# Fitting a minibinder to an Mrr domain

A phenylalanine on one of the target's helices offers an aromatic surface beside a β-strand open to pairing. The target is a bacterial restriction endonuclease type IV Mrr domain-containing protein, and the binder has 71 residues. All structures and binding outcomes here come from computation, not experiment.

Target: MGFEPPRLCVQVKSGNDPVDVKVLRELQGVMKNFGAESGLLVSWGGFKPTVISEGRRLFFEIRLWDSGNLIEAVLNHYDELPAELQAELPLKRVWALVLQE

Starting binder: EIDSVIVVVRLKGPPTEADRVIGALHALRVLRRLRRSRGKDVKSASKIVVMDEDGNVLGEEDPAAVERRLQ

Predicted starting complex, target first:
Amino acid sequence: MGFEPPRLCVQVKSGNDPVDVKVLRELQGVMKNFGAESGLLVSWGGFKPTVISEGRRLFFEIRLWDSGNLIEAVLNHYDELPAELQAELPLKRVWALVLQE
Amino acid sequence: EIDSVIVVVRLKGPPTEADRVIGALHALRVLRRLRRSRGKDVKSASKIVVMDEDGNVLGEEDPAAVERRLQ
């Protein structure tokens, strides 16, 4: 039954081509094989419209992130990262005055 | 060259947004490592890596083997 520890499957794809549904199905298959309830697909080339539509239906199961989404998420959760990962991504929070022009 | 990696991360509880970020960063580290070790002869291959919450690699899987189990 479902008493295993929860698992997360994360796929990163660095190519410039937008992800098609075949890639999404590949991630789903891996999730099923390992019993993972949650998935994340990160693509620098973005996603074809059919994949975006599927992602809306599957939001509670699989998240779709382009490079901007990943960068924003890193920035938003930086303090929660293990020190090893922070050391690879040295960031400094600065306060800047917002000028209204 | 290798342009895709799937990491399977064992978590102790429900995934949080931080877990997704951490998983993505580990997947990128694995992709970079595989590109350095495998060279340019491997194309369009997805590599499957199983790891714990701390990013320790517990095992690797061949995508073809996973596809066979799902048949």

Each variant makes swaps in the parent, the best binder so far, and is compared with it.

## Variant 1

Will A18H + I22W let the binder engage the target more strongly?

Prediction: No, about as strongly. On the binder's first helix, His18 adds contact with target His77 and a hydrogen bond to Glu80's backbone. Trp22 loses target Leu81, and binder Glu17 loses its salt bridge. Gains and losses may cancel.

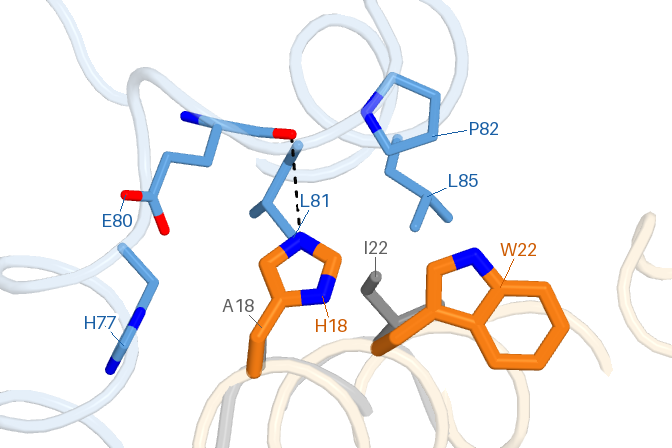
I22W and A18H near target His77, Glu80 and Leu85, with old side chains gray, new ones orange and target residues blue. Dashes in these pictures mark polar contacts in a single prediction; some don't hold up in repeat predictions, and the text doesn't count them.

## Variant 2

How does L11I + R20K affect the thermodynamic favourability of binding?

Prediction: It is essentially unaffected. The binder's loop residue 11 loses its backbone hydrogen bond to target Pro6. Lys20, like the arginine it replaces, meets target Leu8 and Trp65 but leaves a positive charge near Arg63.

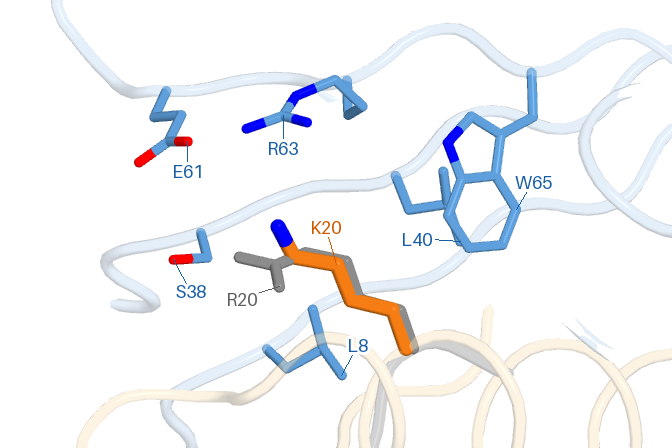
R20K beside target Leu8, Arg63 and Trp65.

## Variant 3

True or false: with V5A + V7R, the binder no longer binds as well as the parent.

Prediction: True, it binds less well. Both positions on the binder's first strand keep their backbone hydrogen bonds, but Arg7 loses valine's packing against target Val10. Valine favours strands and offers nonpolar surface, so either replacement could be costly.

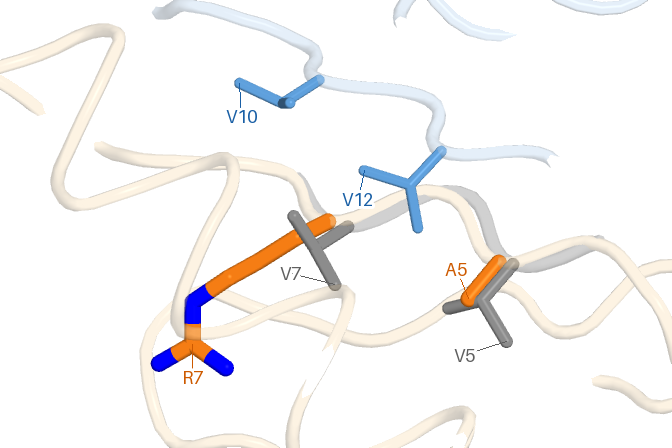
V7R and V5A opposite target Val10 and Val12.

## Variant 4

Is R10Q + S46T better, worse or a tie?

Prediction: Tie. Binder Gln10 still touches target Arg7, without the like-charge pairing. On the second strand, Thr46 trades serine's hydrogen bond to target Glu26 for packing, perhaps offsetting that relief.

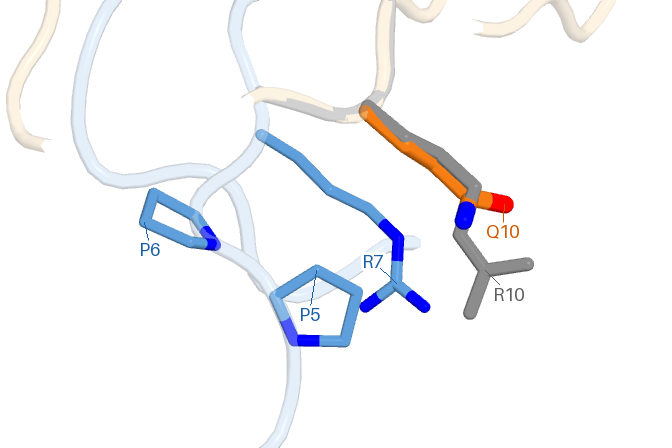
R10Q beside target Pro5, Pro6 and Arg7.

## Variant 5

What effect does A18F + A27K have on binding?

Prediction: Strongly unfavourable, with no reliable bound structure. In the parent, these helical alanines lie against target Glu80 and Val12, respectively. Histidine was tolerated at 18, so a long, charged lysine beside Val12 is the likelier culprit, though neither swap is isolated.

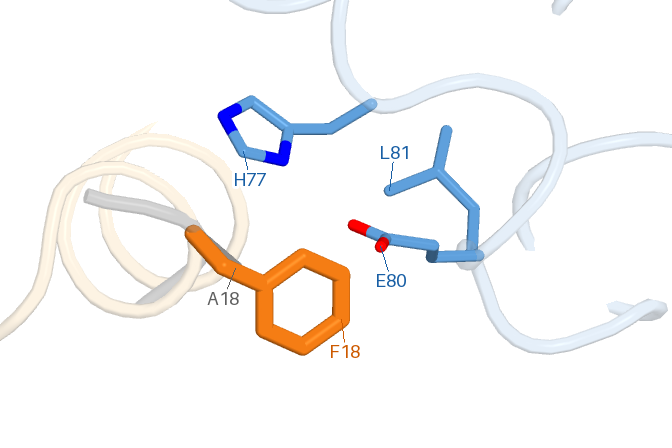
A18F near target His77, Glu80 and Leu81.

## Variant 6

Will D3Y + D19Y strengthen the binder's hold?

Prediction: No, it is far weaker, and the model cannot place the binder confidently. The parent's loop residue Asp3 forms a salt bridge with target Lys13, while helical Asp19 only grazes Leu8. Lost charge or added bulk could be responsible.

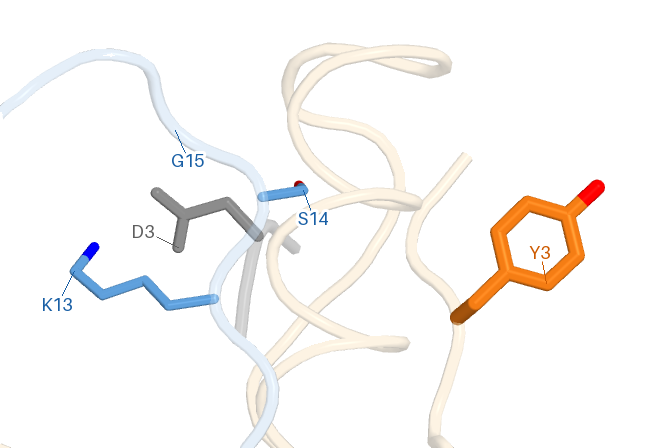
D3Y, laid onto the parent's pose, near target Lys13, Ser14 and Gly15.

## Variant 7

What happens to the favourability of binding with P14R + E17T + R29Q + S46F?

Prediction: It hardly moves. On the binder's first helix, Thr17 gives up the salt bridge to target Arg63 but touches Trp65. Gln29 replaces salt bridges to target Glu84 and Glu88 with a hydrogen bond to Glu88. Binder Phe46 leans against target Glu26, and loop position 14 stays peripheral. Those bridges appear replaceable.

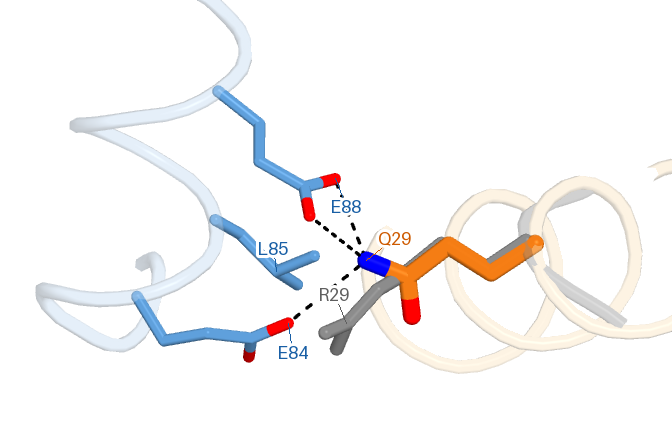
R29Q facing target Glu84, Leu85 and Glu88.

## Variant 8

True or false: H26R + P63A leaves the binder holding less well than the parent.

Prediction: False; it binds better now. Binder Arg26 keeps histidine's contact with target Leu85 and adds a salt bridge to Glu84, plausibly suiting this acidic patch. Ala63, on the second helix, only brushes target Glu26, but may contribute too. This variant becomes the parent.

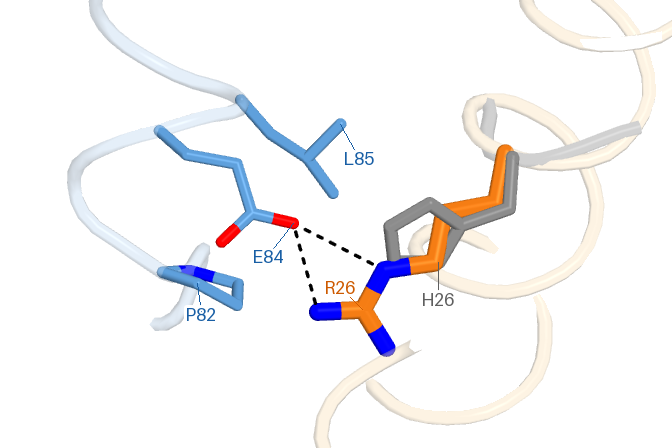
H26R near target Pro82, Glu84 and Leu85.

## Variant 9

Tag R10Q + G13S + S46T + E67L as better, worse or a tie.

Prediction: Better. On the binder's second helix, Leu67 settles against target Glu26 and Gly29, where glutamate made no lasting contact. Thr46 both packs against and hydrogen-bonds to target Glu26, Gln10 removes the like charge near Arg7, and loop Ser13 remains marginal. Since R10Q + S46T tied earlier, replacing an acid with leucine near target Glu26 is a plausible cause. All four swaps carry forward.

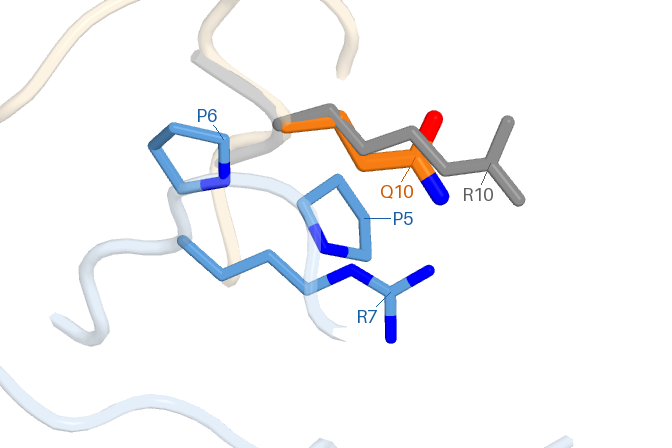
R10Q alongside target Pro5, Pro6 and Arg7.

## Variant 10

Characterise the effect of K43P + I48V on binding.

Prediction: Favourable. Binder Val48, on the second strand, touches target Val30 and Phe34 just as isoleucine did, and loop position 43 stays off the interface. Binder Val66 gains target Val30, and Asp3 adds a hydrogen bond to Ser14. The swapped residues' own contacts do not explain the gain. This is the new parent.

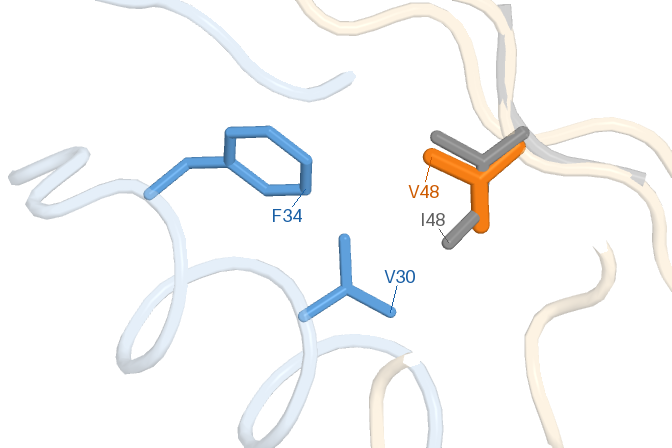
I48V against target Val30 and Phe34.

## Variant 11

Will D3H + S4H make the binder engage more strongly?

Prediction: No, less strongly. At the entrance to the binder's first strand, His3 loses the salt bridge to target Lys13 and some hydrogen bonding to Ser14. His4 retains target Gln11 but loses the bond to Val12's backbone. The rings may fit this polar network poorly.

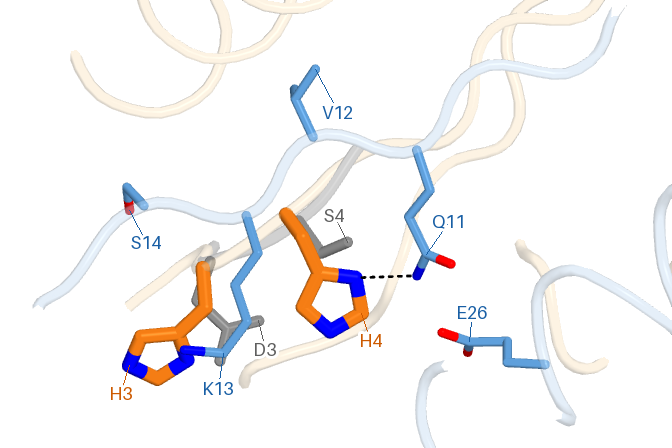
S4H and D3H near target Gln11, Val12, Lys13 and Ser14.

## Variant 12

How does the favourability of binding respond to D3E + L28A + R32N + V66I?

Prediction: It stays about level. Binder Glu3 keeps its bonds to target Ser14 but not the Lys13 salt bridge, suggesting that bridge is dispensable. On the binder's helices, Ala28 withdraws from target Val12, Asn32 loses the bridge to Glu88, and Ile66 loses Val30. The contacts do not explain such tolerance.

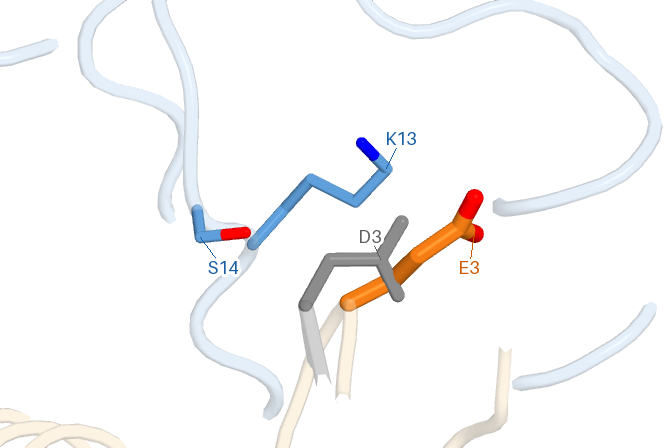
D3E beside target Lys13 and Ser14.

## Variant 13

True or false: with V5L + V8W + L11M + L67M, binding falls below the parent's.

Prediction: True, and by a wide margin. Binder Leu5 and Met11 preserve their backbone bonds, but Met67 loses target Glu26. On the first strand, Trp8 adds target Arg7 to its contacts with Cys9 and Phe34, while binder Val50 loses Phe34. The large ring may crowd this patch, though blame cannot be assigned.

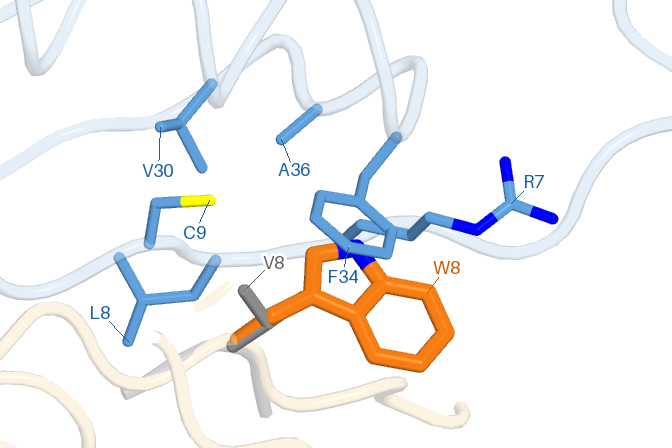
V8W among target Arg7, Cys9, Val30 and Phe34.

## Variant 14

Does V9W + L28F rate as better, worse or a tie?

Prediction: Tie. Binder Trp9 keeps its strand pairing with target Leu8. Phe28 reaches beyond target Val12 to Lys13, Ser14, Val42 and Leu70, but binder Asp3 loses its bonds to Ser14, possibly cancelling the extra packing.

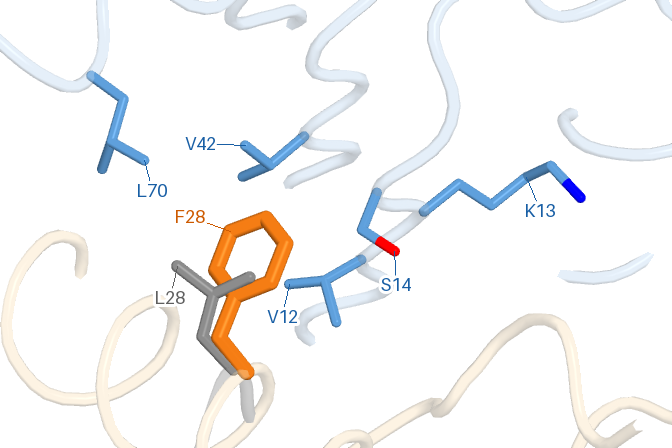
L28F among target Val12, Lys13, Ser14, Val42 and Leu70.

## Variant 15

How would you describe the effect of Q10G + R29Y on binding?

Prediction: Neutral. Binder Gly10 gives up most contact with target Arg7, and Tyr29 forfeits the salt bridges to Glu84 and Glu88. As in variant 7, arginine at 29 seems optional.

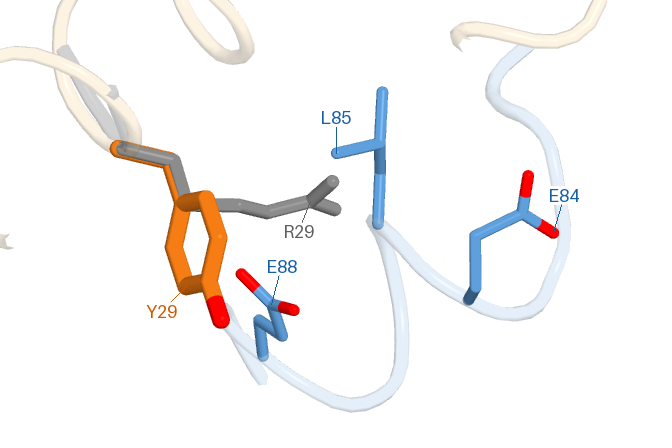
R29Y near target Glu84, Leu85 and Glu88.

## Variant 16

Will V7I + R35W tighten the binder's grip?

Prediction: No, it loosens. Binder Ile7 stays paired with target Val10. On the first helix, Trp35 loses arginine's hydrogen bond to target Ser14, and binder Asp3 loses some bonding there too. That polar loss may matter, though extra bulk at 7 could also contribute.

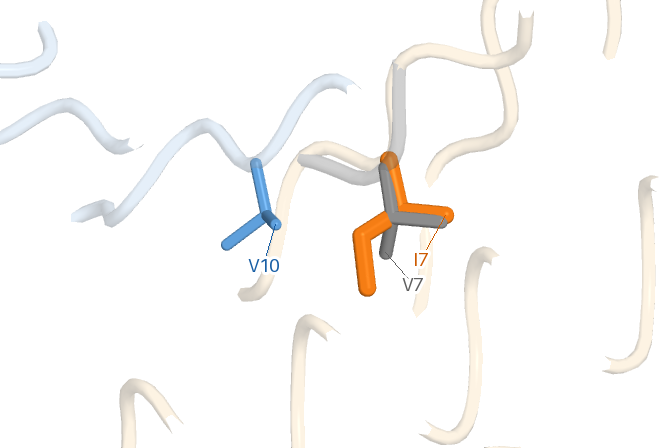
V7I opposite target Val10.

## What this target wants

Variant 10 is the overall best, carrying R10Q + G13S + H26R + K43P + S46T + I48V + P63A + E67L. It is predicted to bind far better than the starting binder, with a confidently modelled interface.

Final binder: EIDSVIVVVQLKSPPTEADRVIGALRALRVLRRLRRSRGKDVPSATKVVVMDEDGNVLGEEDAAAVLRRLQ

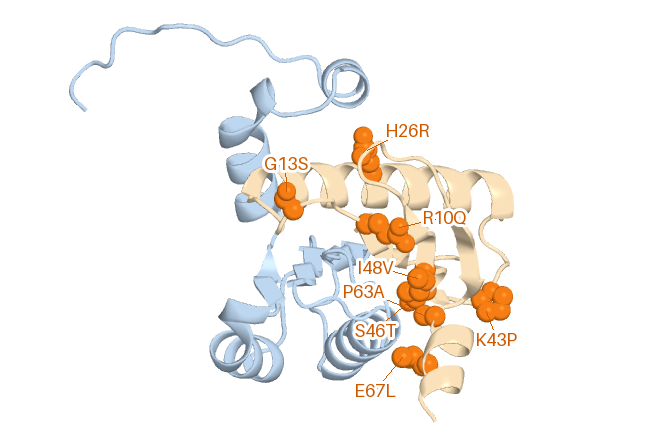
The final complex, with the target pale blue, the binder pale orange and side chains that differ from the start as orange spheres.

The predictions favour a binder strand whose backbone, at positions 5, 7, 9 and 11, pairs with target Val12, Val10, Leu8 and Pro6. Valines suit 5, 7 and 8, with polar Asp3, Ser4 and Arg35 meeting target Gln11 through Ser14.

The modelled interface also rests on nonpolar packing. Binder Val21, Ile22 and Leu25 cover the patch around target Val74, Leu81 and Leu85, while Val8, Val48, Val50 and Val66 surround target Phe34. The improved variants place arginine at binder position 26, facing target Glu84, and leucine at 67, near target Glu26. Positions 10, 28 and 29 tolerate variety.

The predictions caution against bulky rings at binder positions 3, 4, 8, 19 and 35, and positive charges at 7 and 27. Each comes from combined swaps, so these warnings remain inferences.